A Designed Minibinder for an Actinomycetota Shikimate Dehydrogenase Domain, Told Mutant by Mutant

The target is the quinate/shikimate 5-dehydrogenase/glutamyl-tRNA reductase domain-containing protein from Actinomycetota, and the sequence shown may be one domain of it.

Target sequence: MPLKEAVIPYLDGLTETAKELNAINCVFWDGDNLIGDNTDGDGFVNALKSQLNKSLNDKTFAIIGAGGAARSVVYSLGKNSAKQIIVVNRSKQKAEAAVQLGGSNARVGSYEDVAACDIVVNSTPLGMARTPTEALLPVPVEFLSANQTVIDLVYNPIETEFLRQAKVWVQQLSLVWEC

Starting minibinder, 66 residues, the first template: MIRQPIYLEFEGPDRPPSAEVTARLKRELRELVREANAAVERGEPVDPLSVTVELGGNPYRFRARR

Predicted starting complex, target first:
């Protein structure tokens, strides 16, 4: 059971976001009522909108993974009218569940769909320091293309193997074209 | 009322606790969050604050974070 779900029985209520995600990461008081909220997805989307200085309605997303982080991101992207949200996960059942949170612009996809997206997000724990999967990639880099933004939600290490290989792959493509 | 969110970490068994343990956890969680809000207002660290409730050898722990 995810840690963020286990706390819900002890609260007086949830925000709509926390209710839809069935998970919380913070609490606040509304009068005498202790209310749970989930800020993970909106935190990601707000940071991205700030860097782009634009809405997300012309952007397409490939979300790799279908766990709690993926669910938060997909839900918030749907609320922010992302043009397309493609969820790629080994478990099709988990991918379908995550897609339901993203609304009509979300669908299950495969690695082959990733190259056509504007933004690629690793939401899996693959690449996390001090784990057996530290050296693993969420998607093989040959499914990436030169003009994409690649984001890894793994924060330790700061530069994951995925980010490192994605940068090298893009540089190699750019050098071929310039020459 | 000022809303000052407190981030939480929870550790405990996968199974739901009894009604008695649940009532105690609700009470202790509220105290923890009030302590964390007070620490924020005083400019003190929040992350040392935690609470553990244990009945029958199965501990349930909340940790507060900013």
């Amino acid at each position: 059971m995810p840690l963020k779900e286990a706390v819900i029985p002890y609260l007086d209520g949830l925000t709509e976001t926390a209710k839809e995600l069935n998970a919380i990461n913070c609490v606040f008081w509304d009068g005498d009522n202790l209310i749970g909220d989930n800020t993970d997805g909106d935190g990601f989307v707000n940071a991205l909108k700030s860097q782009l200085n634009k809405s997300l309605n012309d952007k397409t997303f490939a979300i790799i993974g279908a766990g709690g982080a993926a669910r938060s991101v997909v839900y918030s992207l749907g609320k922010n009218s992302a043009k397309q949200i493609i969820v790629v996960n080994r478990s099709k059942q988990k991918a379908e569940a995550a897609v339901q949170l993203g609304g009509s612009n979300a669908r299950v996809g495969s690695y082959e769909d990733v190259a056509a997206c504007d933004i690629v997000v690793n939401s899996t724990p693959l690449g996390m320091a001090r784990t057996p999967t530290e050296a693993l990639l969420p998607v093989p880099v040959e499914f990436l293309s030169a003009n994409q933004t690649v984001i890894d939600l793994v924060y330790n290490p700061i530069e994951t193997e995925f980010l490192r290989q994605a940068k090298v792959w893009v540089q190699q493509l750019s050098l071929v074209w310039e020459c | 009322m000022i809303r000052q969110p407190i981030y939480l970490e929870f550790e405990g068994p996968d199974r739901p606790p009894s009604a008695e343990v649940t009532a105690r956890l609700k009470r202790e969680l509220r105290e923890l969050v009030r302590e964390a809000n007070a620490a924020v207002e005083r400019g003190e660290p929040v992350d040392p604050l935690s609470v553990t409730v244990e009945l029958g050898g199965n501990p349930y722990r909340f940790r507060a974070r900013r």

Every structure and every ranking described here is a computational prediction; no binding has been measured.

The first mutant carries F62W. In the template, the binder's F62, on strand 3, rests against V7 and Y10 of the target. The mutant ranks far lower, so the template is kept. W62 still reaches V7 and Y10, but a neighbor pays for it: the binder's F10 leaves the target's Y10 and touches L3 instead. Tryptophan is larger than phenylalanine, and the likely trouble is crowding in a space that phenylalanine already fills.

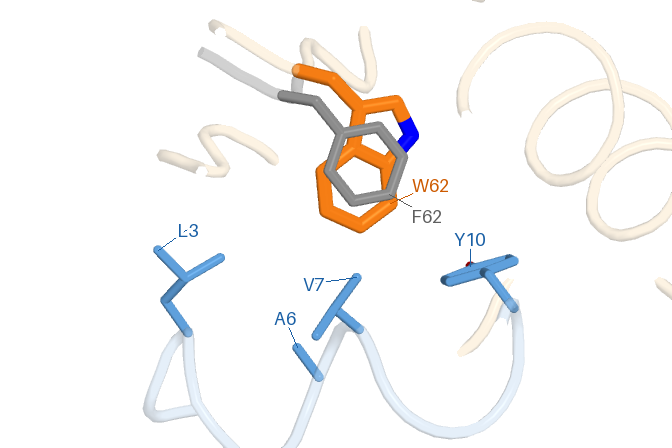
F62W, with the old side chain in gray, the new one in orange and target residues L3, A6, V7 and Y10 in blue. Throughout, dashed lines are the polar contacts of just the one model drawn; the text follows the consensus of the predictions, so the two can differ.

The next mutant joins two substitutions on helix 1 of the binder, V33M/N37Q. V33 sits against V27, W29 and L34 of the target, and N37 hydrogen-bonds to W29. Together the changes give a poorer predicted binder, and the template stands. M33 keeps all three of its neighbors and adds a backbone hydrogen bond to W29, while Q37 now only lies against W29. The binder's R30 and R34 gain salt bridges to the target's D32, but its Y7 loses a hydrogen bond to T39. The new charge pairs evidently do not make up for the rest, and the pair alone cannot show which substitution does the harm.

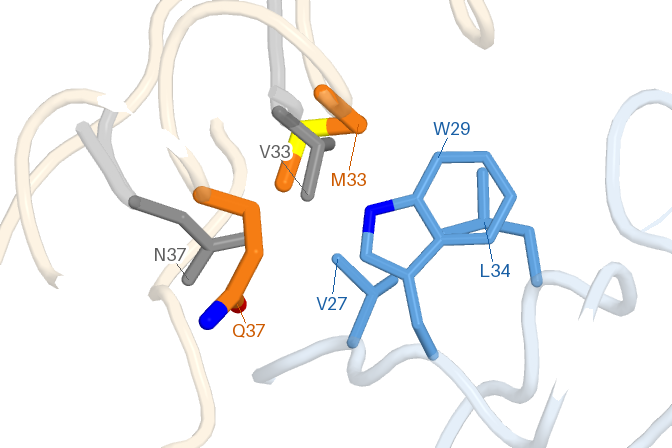
V33M/N37Q beside target residues V27, W29 and L34.

P17W/R30N changes a loop and helix 1. The binder's P17 touches the target's Y10; R30 forms a salt bridge with D12 and lies along W29. This mutant ranks far lower, and the template is unchanged. No binding pose is predicted with confidence, so there are no new contacts to read. Asparagine carries no charge and cannot replace the salt bridge to D12, which may contribute, though the bulky W17 could be just as much to blame.

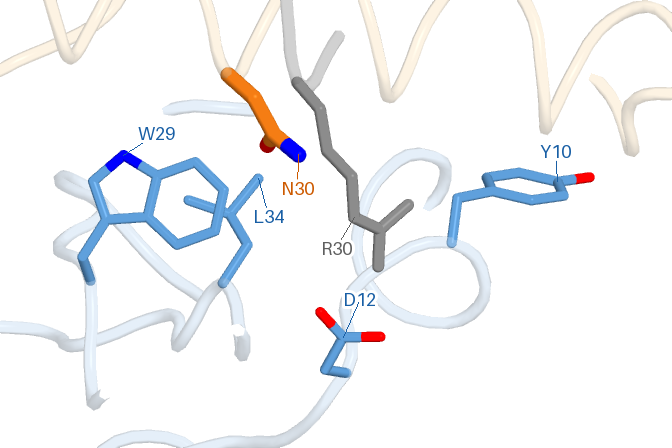
R30N, drawn with target residues Y10, D12, W29 and L34.

Q4F/V33M returns to position 33 with a different partner. The binder's Q4, in the loop before strand 1, only grazes the target's V27, while V33 has the contacts already described. The mutant proves a far poorer predicted binder, and the template remains. F4 makes only slight contact, with V27 and F28, and M33 touches the same three residues as valine did. Elsewhere, N37 trades its hydrogen bond to W29 for simple contact, and Y7 again loses T39. A large nonpolar ring with so little to cover probably gains nothing at position 4, but the share owed to each substitution stays open.

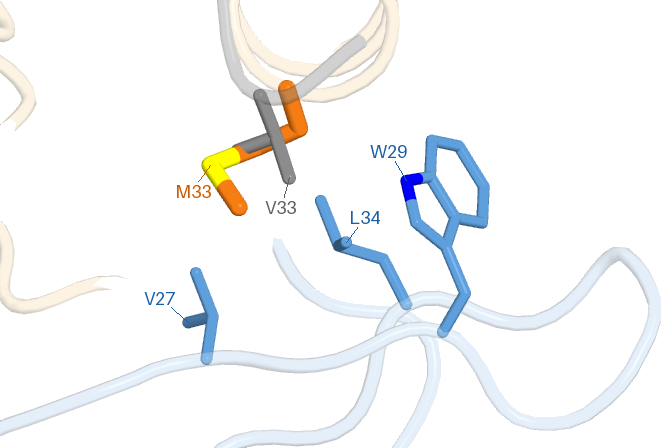
V33M, with target residues V27, W29 and L34.

L25A/V33A trims two helix 1 side chains. The binder's L25 rests on the target's Y10, and V33 on V27, W29 and L34. The result ranks far lower and is not carried forward. A25 still meets Y10, but A33 no longer reaches V27. The binder's F10 also leaves A6 and Y10 for L3, and N37 loses its hydrogen bond to W29. Alanine offers much less nonpolar surface than leucine or valine, so the likely cause is lost hydrophobic contact, from one site or both.

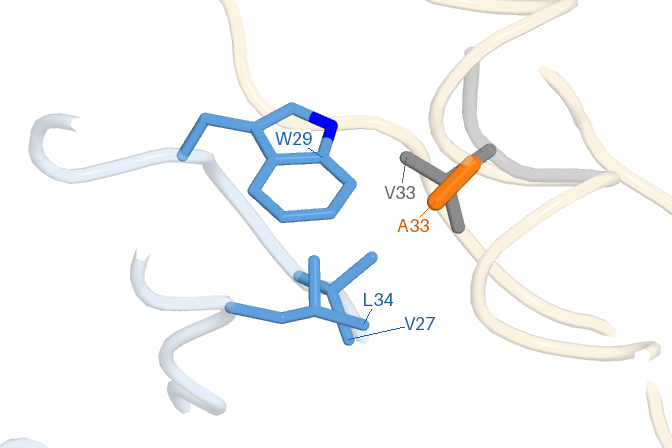
V33A, with target residues V27, W29 and L34.

T22L enlarges a side chain nearer the start of helix 1, where the binder's T22 lies against the target's Y10. The mutant ranks level with the template, which is retained. L22 keeps Y10 and adds P9. Leucine's extra nonpolar surface finds a neighbor, but the gain seems too small to matter in the ranking.

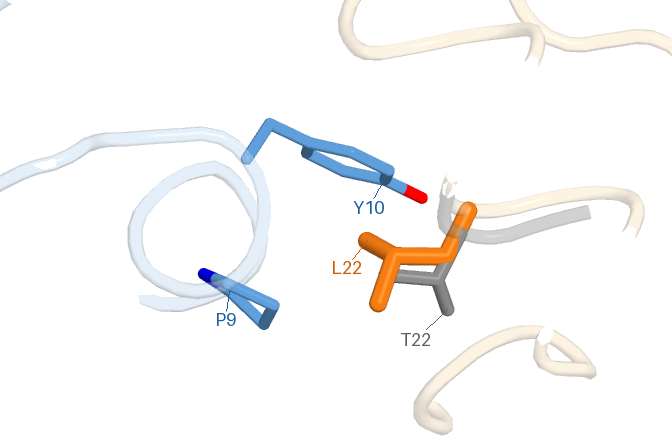
T22L, with target residues P9 and Y10.

Y7N swaps an aromatic residue on strand 1 for a small polar one. The binder's Y7 covers N25 and C26 of the target and hydrogen-bonds to T39. Here too the ranking hardly moves, and the template stays in place. That is surprising from the contacts: N7 makes only faint contact with N25 and C26, the bond to T39 is gone, P5 comes away from C26, and L8 comes away from V27. The listed contacts do not explain why so much loss costs so little.

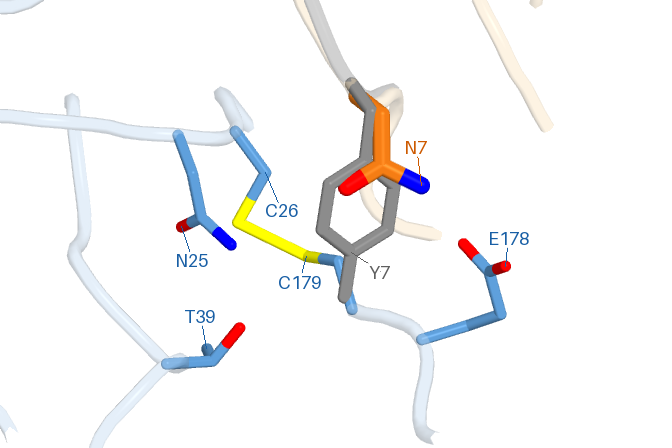
Y7N, with target residues N25, C26, T39, E178 and C179.

R3L/F10Q alters the loop before strand 1 and the strand itself. The binder's R3 only skims F28 and W29 of the target, whereas F10 is set against A6 and Y10. The mutant ranks far lower, leaving the template as it was. L3 of the binder now rests on W29, and R30 gains a hydrogen bond to the backbone of the target's Y10. Q10, however, gives up A6 and Y10 and meets only the target's L3. A polar amide is a weak substitute for an aromatic ring against nonpolar neighbors, which probably counts here, although R3L is not tested apart from it.

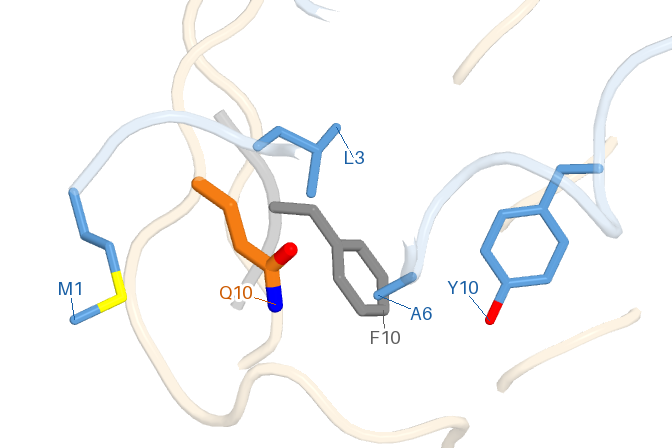
F10Q, with target residues M1, L3, A6 and Y10.

V33E is a single substitution at the helix 1 position that faces V27, W29 and L34 of the target. It makes a far poorer predicted binder, and the template is kept. The whole binder moves to a different placement. E33 holds on to W29 alone, Y7 loses N25 and T39, and L8 loses its backbone pairing with N25. New contacts appear, among them a salt bridge from the binder's K26 to D12, but they do not rescue the ranking. The likely reason is plain: a negative charge is costly to place against nonpolar side chains.

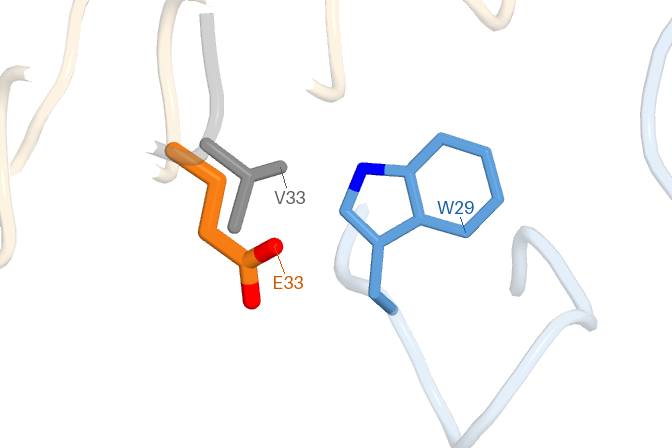
V33E, with the old binder laid onto the new pose and target residue W29 drawn.

R30L/R34W removes two positive charges from helix 1. The binder's R30 pairs with the target's D12 and lies along W29, and R34 also rests on W29. The mutant ranks far lower, and the template goes on unchanged. Again no placement is predicted with confidence. Leucine cannot form a salt bridge with D12, a plausible part of the loss, but the two substitutions cannot be told apart.

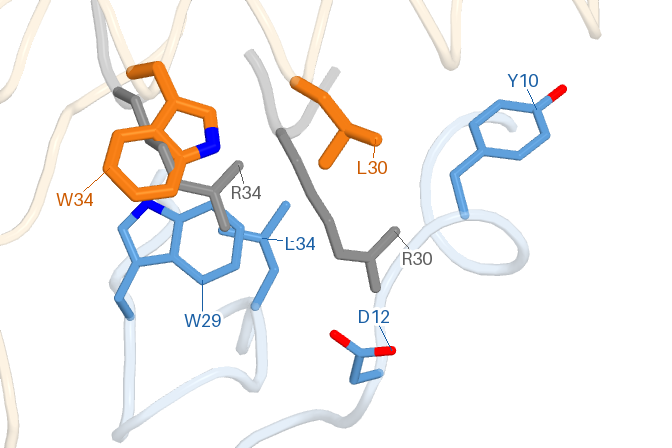
R30L/R34W, with target residues Y10, D12, W29 and L34.

Y7K/V33L changes strand 1 and helix 1 at once. Y7 and V33 of the binder have the contacts given above: N25, C26 and T39 for the first, V27, W29 and L34 for the second. This is a poorer predicted binder, and the template holds. L33 keeps every neighbor that valine had, while K7 turns away to C179 of the target. L8 loses its backbone hydrogen bond with N25, and N37 its bond to W29. Lysine lacks the aromatic ring that covers N25 and C26, which may matter, but L33 is not cleared either.

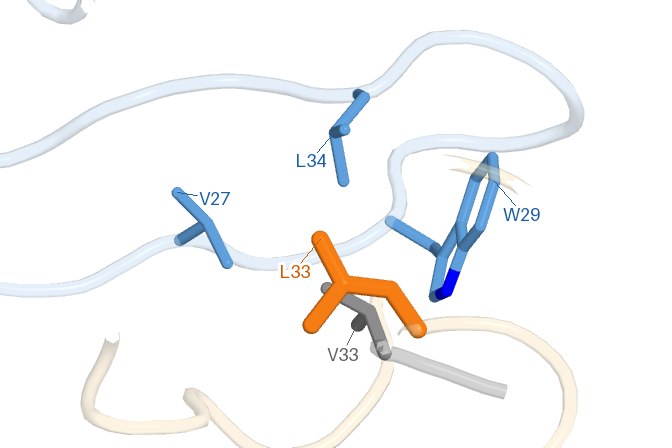
V33L, with target residues V27, W29 and L34.

I6Y/L8R falls on strand 1, where the binder's backbone pairs with the target's: I6 with V27, and L8 with N25. The side chain of L8 also covers V27. The mutant ranks far lower and is set aside. No confident placement is predicted, so the fate of the strand pairing cannot be read. Arginine's charge is a poor match for nonpolar V27, one possible cause beside the added bulk of Y6.

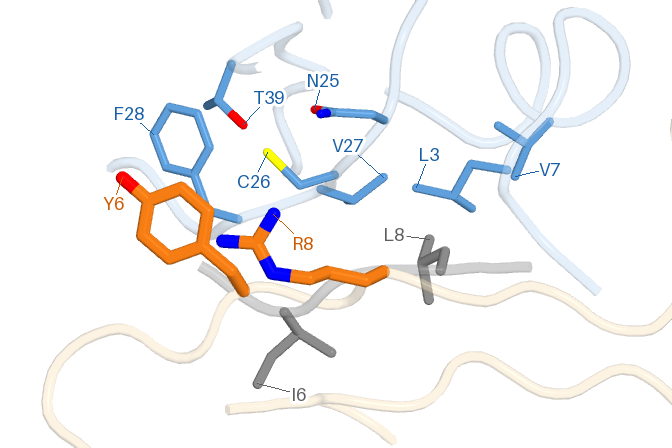
I6Y/L8R, with target residues L3, V7, N25, C26, V27, F28 and T39.

N58I lies on strand 3 of the binder, where N58 has no steady contact with the target. The mutant ranks higher and becomes the new template. I58 does not touch the target either, so the interface contacts do not account for the gain. Isoleucine is well suited to strands, and it may simply steady the binder's own fold.

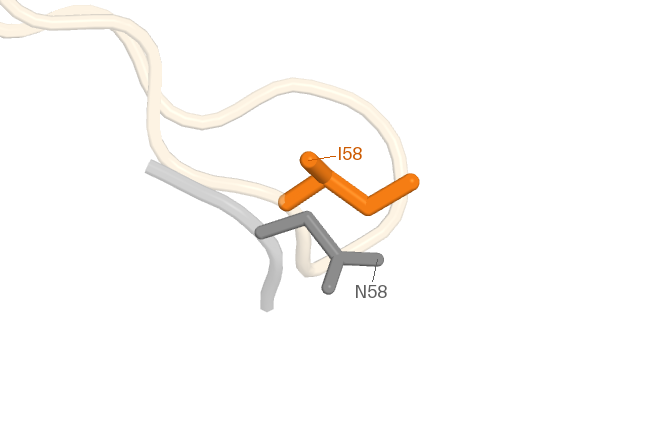
N58I, where no target residue is close enough to be drawn.

P5D/F10Y is built on the template that carries I58. The binder's P5, in the loop leading into strand 1, rests on the target's C26, and F10 touches A6, V7 and Y10. The mutant is a better predicted binder still, and both substitutions are carried forward. D5 stays on C26, and Y10 of the binder keeps A6 and V7 but leaves the target's Y10. F62 lets go of V7, while the binder's R3 gains a salt bridge with D37. That pairing of opposite charges may help, but neither substitution can be credited alone.

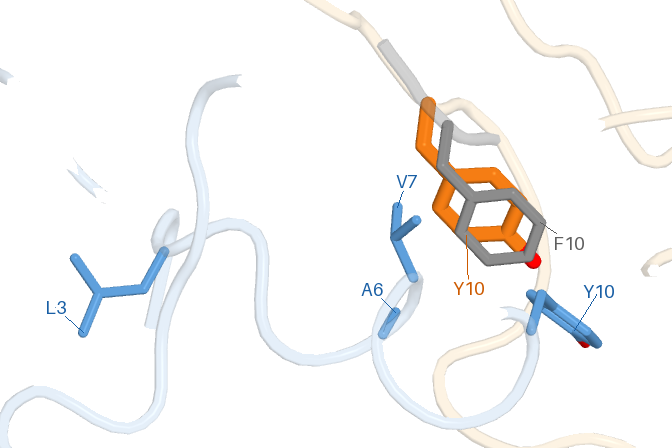
F10Y, with target residues L3, A6, V7 and Y10.

Y10R tests the new tyrosine on strand 1, which sits against A6 and V7 of the target. The mutant ranks lower, so the template keeps Y10. R10 has no steady contact with the target, and the binder settles differently: D5 leaves C26, I6 loses its backbone bond with V27, and Y7 leaves N25. R3 now touches C26 and C179. A charged side chain is poorly matched to nonpolar A6 and V7, which probably explains the displacement.

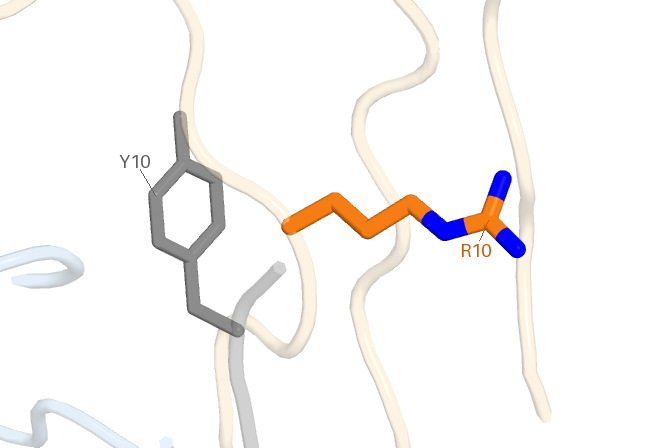
Y10R, with the old binder laid onto the new pose and no target residue close enough to be drawn.

N37Q takes the helix 1 substitution seen earlier and makes it alone. The binder's N37 hydrogen-bonds to W29 of the target. The mutant ranks about even with the template, which is not replaced. Q37 only brushes W29. Both side chains are polar amides, and losing this one hydrogen bond appears to cost little.

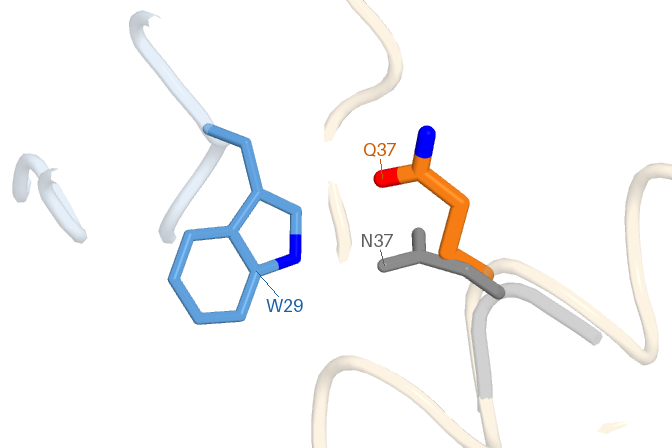
N37Q, with target residue W29.

The best-ranked design is therefore the starting sequence with P5D, F10Y and N58I, and it ranks better than the start.

Final design: MIRQDIYLEYEGPDRPPSAEVTARLKRELRELVREANAAVERGEPVDPLSVTVELGGIPYRFRARR

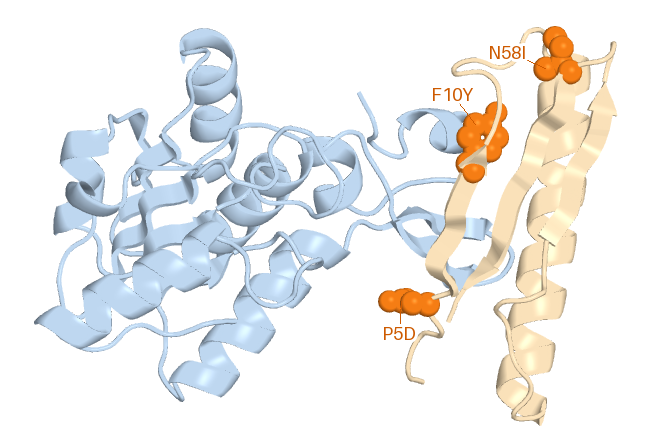
The whole final complex, with the target in pale blue, the binder in pale orange, and the changed side chains D5, Y10 and I58 as orange spheres.

For this target, the predictions favor a binder that pairs a strand with N25 and V27 and lays a helix across Y10, W29 and L34. On the helix, position 33 favors a compact nonpolar residue: valine outranks every mutant that changes it. Only glutamate was tested there alone, so the case against charge is firm, while the case against alanine, leucine and methionine is shared with their partners. Position 30 appears to want a positive charge facing D12, since both mutants that remove it lose a confident pose, though each carries a second change.

On the strands, position 10 favors an aromatic ring beside A6 and V7; arginine alone ranks lower there, and glutamine does so in company. Position 62 favors phenylalanine over the larger tryptophan. Nonpolar residues at positions 6 and 8 are the safer choice, on the evidence of one double mutant. Positions 7, 22 and 37 look more tolerant, as Y7N, T22L and N37Q each leave the ranking about where it was. Near D37, an arginine at position 3 can add a salt bridge. The things to avoid are charge against the nonpolar patches and extra bulk where the fit is already close. N58I adds a last lesson: a residue that never touches the target can still change the predicted ranking.